Designing a Minibinder for Serine/Threonine/Tyrosine-Interacting Protein

The target is serine/threonine/tyrosine-interacting protein, a catalytically inactive relative of the dual-specificity phosphatases.

Target sequence: MLKILTRRNLKSTEFNLEWTYPMRREMQEVLPGLFLGPYSSAMKSKLPILQKHGITHIICIRQNIEANFIKPNFQQLFRYLVLDIADNPVENIIRFFPMTKEFIDGSLQNGGKVLVHGNAGISRSAAFVIAYIMETFGMKYRDAFAYVQERRFCINPNAGFVHQLQEYEAIYLAKLTIQMMSPLQIERSLSVHSGTTGSVKRTYEDDDDFGNMQVATAQNG

The starting design is a helical minibinder of 92 residues: MEFNEEEYIKFYNSYGVSKEEQELILKYIRLFLSGELSAREALSQFFEEYEKNFGDSPIVKYFARSVLESAPNEVYDFLDVILTFIEMVKEN

Computed backbone of the complex, before any changes:
Amino acid sequence: MLKILTRRNLKSTEFNLEWTYPMRREMQEVLPGLFLGPYSSAMKSKLPILQKHGITHIICIRQNIEANFIKPNFQQLFRYLVLDIADNPVENIIRFFPMTKEFIDGSLQNGGKVLVHGNAGISRSAAFVIAYIMETFGMKYRDAFAYVQERRFCINPNAGFVHQLQEYEAIYLAKLTIQMMSPLQIERSLSVHSGTTGSVKRTYEDDDDFGNMQVATAQNG
Amino acid sequence: MEFNEEEYIKFYNSYGVSKEEQELILKYIRLFLSGELSAREALSQFFEEYEKNFGDSPIVKYFARSVLESAPNEVYDFLDVILTFIEMVKEN
Repeated sequence: MLKILTRRNLKSTEFNLEWTYPMRREMQEVLPGLFLGPYSSAMKSKLPILQKHGITHIICIRQNIEANFIKPNFQQLFRYLVLDIADNPVENIIRFFPMTKEFIDGSLQNGGKVLVHGNAGISRSAAFVIAYIMETFGMKYRDAFAYVQERRFCINPNAGFVHQLQEYEAIYLAKLTIQMMSPLQIERSLSVHSGTTGSVKRTYEDDDDFGNMQVATAQNG
Repeated sequence: MEFNEEEYIKFYNSYGVSKEEQELILKYIRLFLSGELSAREALSQFFEEYEKNFGDSPIVKYFARSVLESAPNEVYDFLDVILTFIEMVKEN
């Protein structure tokens, strides 16, 4: 049961006038139930704060060498998704976006809340939160970046990640179009065969009704 | 945003950072801000001196290696590195 958030429900914030350095060390709620922050906000001593905000899921983004000091500290209490990603412009991050989208959606649907963190909460974790917002609301990179920056001022994904996020616009828009057309194509196929079962099995080469007859009300958003 | 030593000291006291640790941190912040040391030089020397004064730790070695690969360029990035390091040491 995905929470339905639309571009019309998103509001600008006035927090830009109040930013101070200590806030850079904390997590901020970017969407209802979705938080963005640094590793500092997920350290052992921060458990009371995480519980106060109702965190139930954590995405921990770290590269291999960082695993020596960035730890998934609360695996017995929270669900973790740990990603092995360097803050490097040549890292391919697009391949992880379906996984993080599913993880966040699954949590929010069940009344959970998600913290996404990297090390500083500036580049890697910001890129993944921006990607989530872009796909969820159909936003272009520039608009999603501005929306997130209003809530966490210091975000600054590296240039390679920015390029990949801009490329991702075309990818998820094509994906959404195909998903919408598949249900419509299924309905049209069923409508054409409304004379029903008796004529359903015509013998022609192309079969539009195979997997397209999946009923997936799938992901009515 | 300008660096304010008094606000920094107040913030660090809330984290239980000792006075000796704060003095070492401020020493290298000043060397960085004065331009006497680059961020990479200041961090490298800070970690080396910290290890000598406060104890050898595998965390120090792995963290220093990671940081030297991404050399911060601004004072707040420099502060983030140092603050995160101190928090990690205090938790372990």

The site on the target is largely helical and combines aromatic side chains, such as Tyr21, Tyr39 and Phe69, with basic ones, such as Arg24, Arg25 and Lys46. The binder meets it mainly with its fourth and fifth helices. Each round makes one substitution in the parent, meaning the best design so far, and compares the two. Every structure and every statement about binding here comes from computational prediction, not measurement.

Round 1. Changing Tyr62 to Ala in the binder's fourth helix leaves predicted binding about the same. The tyrosine rests against the target's Asn68, and alanine still reaches it. The binder shifts, and its Ser66 gains a hydrogen bond to the target's Glu66. Meanwhile, its Asp80 loses a hydrogen bond to the target's Tyr21 and the salt bridge to Arg24, and its Glu91 no longer lies against the target's Lys44. The ring appears dispensable, but removing it brings no advantage, so the parent is kept.

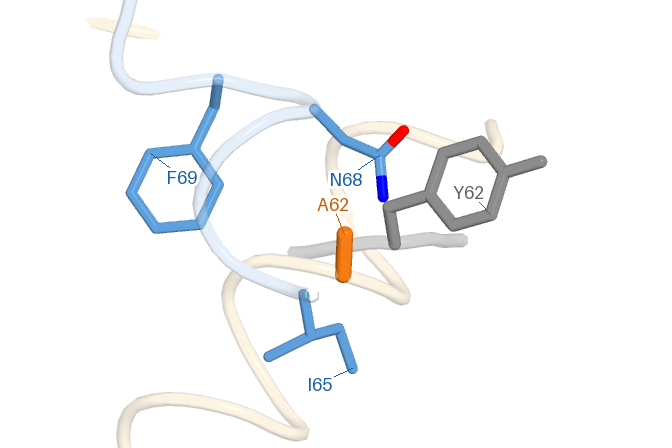
Tyr62 to Ala near the target's Ile65, Asn68 and Phe69, with the old side chain in gray, the new one in orange and target residues in blue. Each close-up shows one of several predicted models, with close polar atoms joined by dashes; the discussion ignores those that don't recur across predictions.

Round 2. With Glu87 changed to Lys in the fifth helix, the binder is predicted to bind far worse. The glutamate forms salt bridges with the target's Arg25 and Lys46, hydrogen-bonds to Ser40 and leans on Met43. The variant cannot be placed reliably on the target, so its contacts are unknown. A likely cause is that lysine brings a positive charge into an already positive patch.

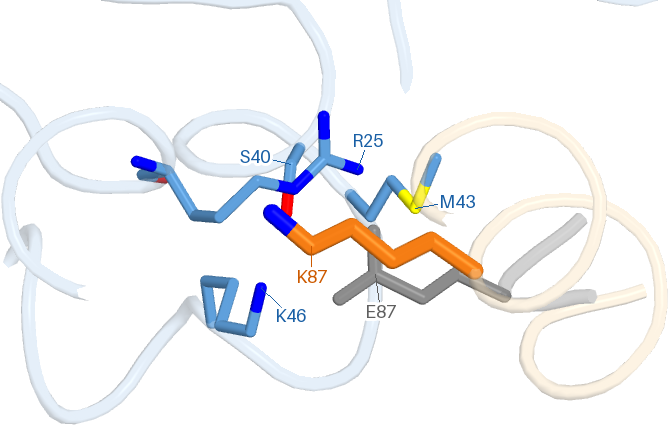
Glu87 to Lys, overlaid on the parent's pose, with the target's Arg25, Ser40, Met43 and Lys46.

Round 3. Substituting Trp for the binder's Glu87 sends computed binding sharply down, and again no trustworthy pose emerges. Tryptophan could in principle cover the target's Met43, but it is bulky and has no charge to offer Arg25 or Lys46. Hydrophobic surface seems a poor replacement for the carboxylate.

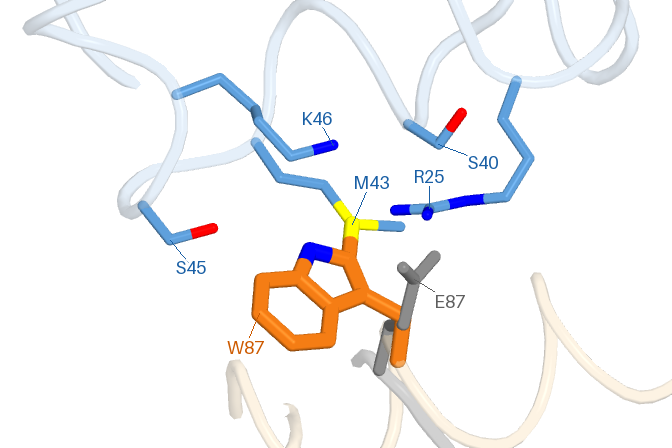
Glu87 to Trp beside the target's Arg25, Ser40, Met43 and Lys46.

Round 4. Asp80 to Glu, also in the fifth helix, is predicted to impair binding. The aspartate hydrogen-bonds to the target's Tyr21, including through the backbone, lies against Arg24, and forms salt bridges with Arg24 and Arg25. Glutamate keeps the charge, yet the variant's placement is uncertain. Its extra methylene may carry the carboxylate past the point where these partners converge.

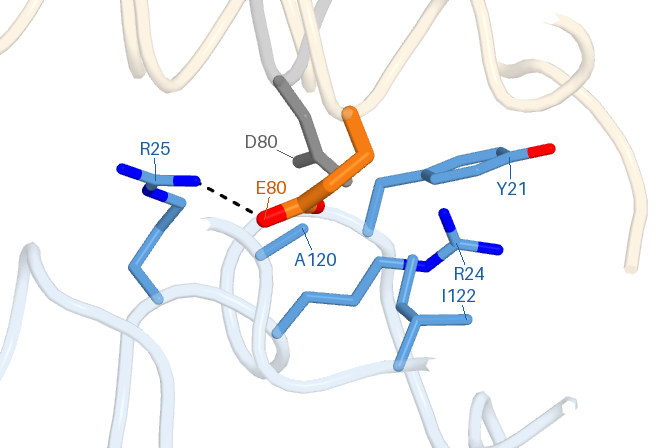
Asp80 to Glu with the target's Tyr21, Arg24 and Arg25.

Round 5. When Glu91, near the binder's C terminus, becomes Val, the design is far inferior by the score. The glutamate lies along the target's Met43 and Lys44 and hydrogen-bonds to the backbone of Lys44 and Ser45, as well as to the Ser45 side chain. A short, nonpolar valine side chain cannot make these bonds, which may be why the variant has no dependable pose.

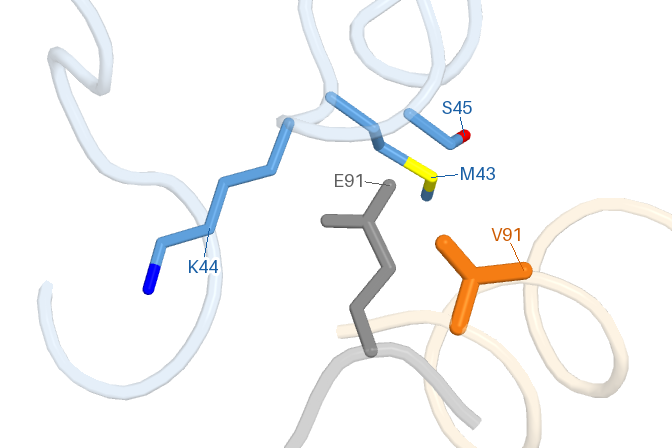
Glu91 to Val next to the target's Met43, Lys44 and Ser45.

Round 6. The binder with Asp80 changed to Ala is predicted to bind more weakly, and its position on the target is unresolved. Alanine lacks the carboxylate that engages the target's Tyr21, Arg24 and Arg25. Together with round 4, this suggests that the position needs both the charge and the short reach of aspartate. The starting design remains the parent.

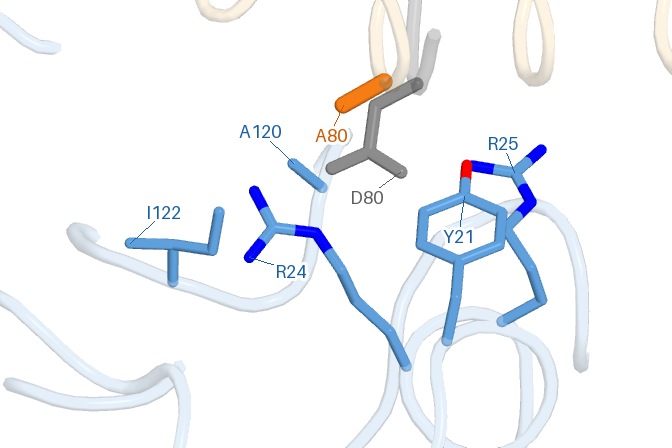
Asp80 to Ala, superposed on the parent's pose, with the target's Tyr21, Arg24 and Arg25.

Round 7. Asp77 to Ala, in the fifth helix, is predicted to improve binding. The aspartate forms a salt bridge with the target's Arg24, whereas alanine only grazes that residue. However, the binder's Glu74, in the preceding loop, now pairs with the arginine. The salt bridge thus changes hands, and the gain may reflect less crowding of negative charge or alanine's preference for helices. This variant becomes the parent.

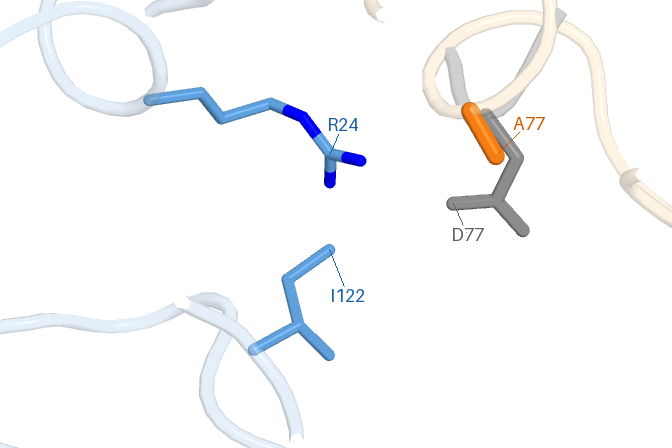
Asp77 to Ala near the target's Arg24 and Ile122.

Round 8. Computed binding goes down when the binder's Thr84 is changed to Asn. The threonine, in the fifth helix, hydrogen-bonds to the target's Arg25. Asparagine keeps that bond and adds another to the target's Asn119, but the binder's Asp80 loses its backbone hydrogen bond to Arg25. The new contact may come at the expense of the fit around the arginine, and the substitution is dropped.

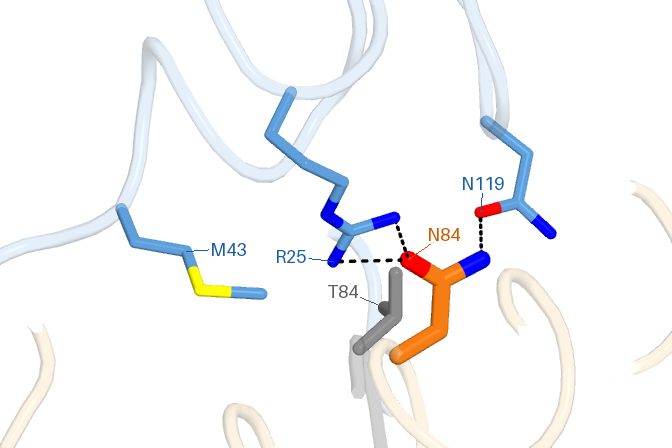
Thr84 to Asn with the target's Arg25, Met43 and Asn119.

Round 9. Glu87 to Lys, now in the parent carrying Ala77, is predicted to bind far more weakly. As in round 2, the glutamate's salt bridges to the target's Arg25 and Lys46 are forfeited and no credible pose is found. Charge repulsion remains a plausible explanation.

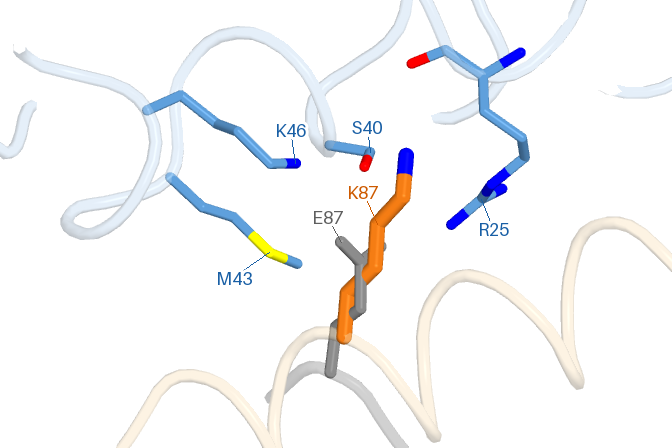
Glu87 to Lys, laid onto the parent's pose, among the target's Arg25, Ser40, Met43 and Lys46.

Round 10. Replacing the binder's Ala77 with Tyr gives a design that is inferior by the score. Despite its size, tyrosine makes only the same glancing contact with the target's Arg24, so the contacts do not explain the decline. Alanine, the smallest residue tried here, stays.

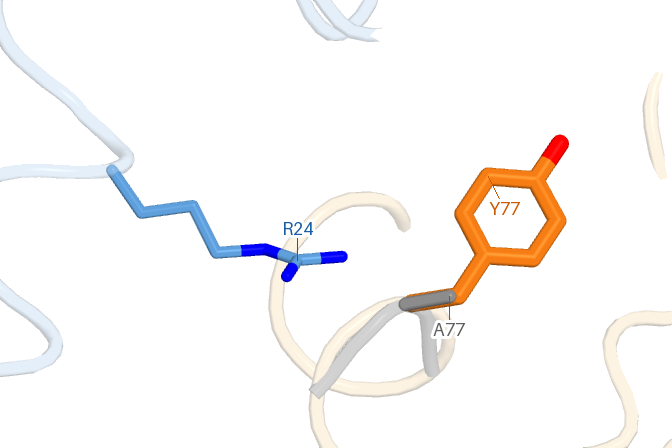
Ala77 to Tyr beside the target's Arg24.

Round 11. With Ser66 changed to Phe in the fourth helix, the binder is predicted to bind more tightly. Serine touches only the target's Phe69, while the new ring also spreads over the target's Ile65 and Glu66. Elsewhere, the binder's Arg65 loses contact with the target's Ile65, and its Asp80 settles against the target's Arg24. The larger side chain probably helps by burying nonpolar surface that serine cannot cover. The design with Phe66 and Ala77 is the new parent.

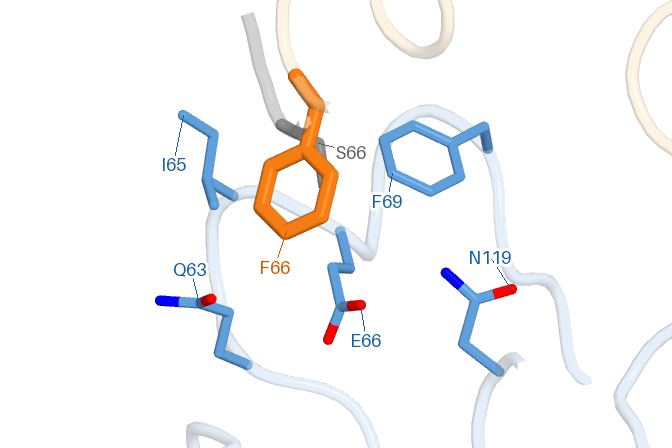
Ser66 to Phe with the target's Ile65, Glu66 and Phe69.

Round 12. In this parent, Thr84 to Asn is predicted to impair binding severely. The exchange matches round 8: asparagine bonds to the target's Arg25 and Asn119, while the binder's Asp80 gives up its backbone bond to Arg25. The repetition supports the idea that threonine better preserves the local geometry, although the contacts do not show why the penalty is larger here.

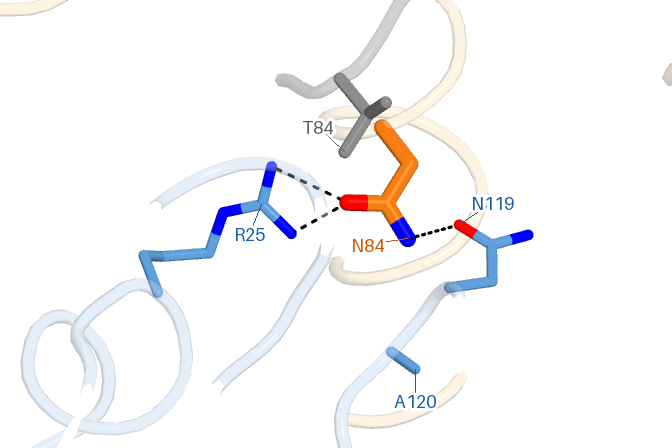
Thr84 to Asn near the target's Arg25, Asn119 and Ala120.

Round 13. Phe63 to His, in the binder's fourth helix, lowers computed binding. Either ring sits against the target's Phe69, but with histidine present the binder's Ile59 no longer reaches that residue. The smaller, more polar ring probably makes a looser hydrophobic cluster, and phenylalanine is retained.

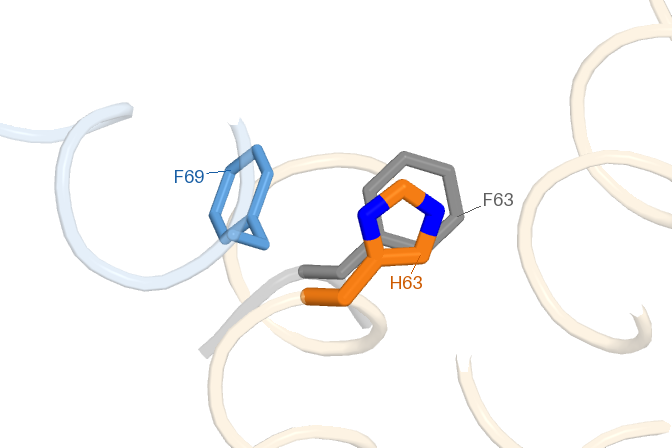
Phe63 to His at the target's Phe69, with the parent overlaid on the variant's pose.

Round 14. The binder carrying Glu87 to Gln is predicted to bind worse. Glutamine stays against the target's Met43 and hydrogen-bonds to the backbone of Ser40, but the salt bridges to Arg25 and Lys46 disappear. A new contact between the binder's Phe66 and the target's Gln63 does not compensate. Since glutamine is nearly the same shape as glutamate, the missing charge is the likely cause.

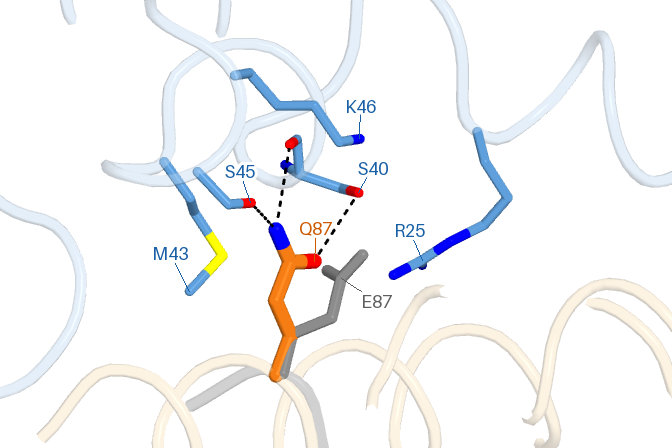
Glu87 to Gln with the target's Arg25, Ser40, Met43 and Lys46.

Round 15. Shortening the binder's Glu87 to Asp leaves computed binding essentially unchanged. Aspartate keeps the salt bridge to the target's Arg25 and the contact with Met43, but no longer bonds to Lys46 or Ser40. The binder's Asp80 also loses its salt bridge to Arg25. Set beside lysine, tryptophan and glutamine, this result suggests that negative charge matters more than length at position 87. The parent keeps its glutamate.

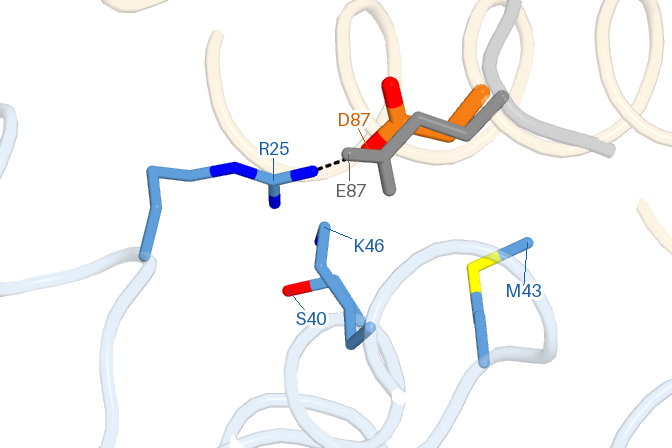
Glu87 to Asp with the target's Arg25, Ser40, Met43 and Lys46.

The best design overall is that of round 11, which combines Asp77 to Ala with Ser66 to Phe. Its modelled interface is confident, and it is predicted to bind far better than the starting design.

Final sequence: MEFNEEEYIKFYNSYGVSKEEQELILKYIRLFLSGELSAREALSQFFEEYEKNFGDSPIVKYFARFVLESAPNEVYAFLDVILTFIEMVKEN

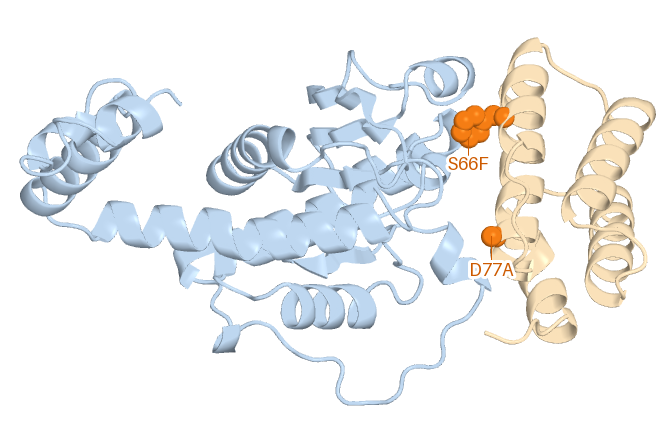
The final complex, with the target in pale blue, the binder in pale orange and the side chains that differ from the start as orange spheres.

The predictions favor a binder whose fifth helix presents well-placed polar groups. These are aspartate specifically at position 80, facing the target's Tyr21, Arg24 and Arg25; threonine at 84, also facing Arg25; either acidic residue at 87; and glutamate at 91, reaching the target's Lys44 and Ser45. Position 77 does best with a small alanine, with the binder's Glu74 pairing with the target's Arg24. On the fourth helix, phenylalanines at 63 and 66 suit the patch around the target's Phe69, while the ring at 62 appears optional. The binder's Tyr76, Leu79 and Leu83 cover the target's Tyr21, and its Met88 meets Tyr39, Met43 and Phe69, though these positions are untested.

The predictions argue against removing or reversing the charge at binder position 87, lengthening or truncating Asp80, and placing valine at 91, tyrosine at 77 or histidine at 63. They also disfavor asparagine at 84, despite the extra hydrogen bond it offers.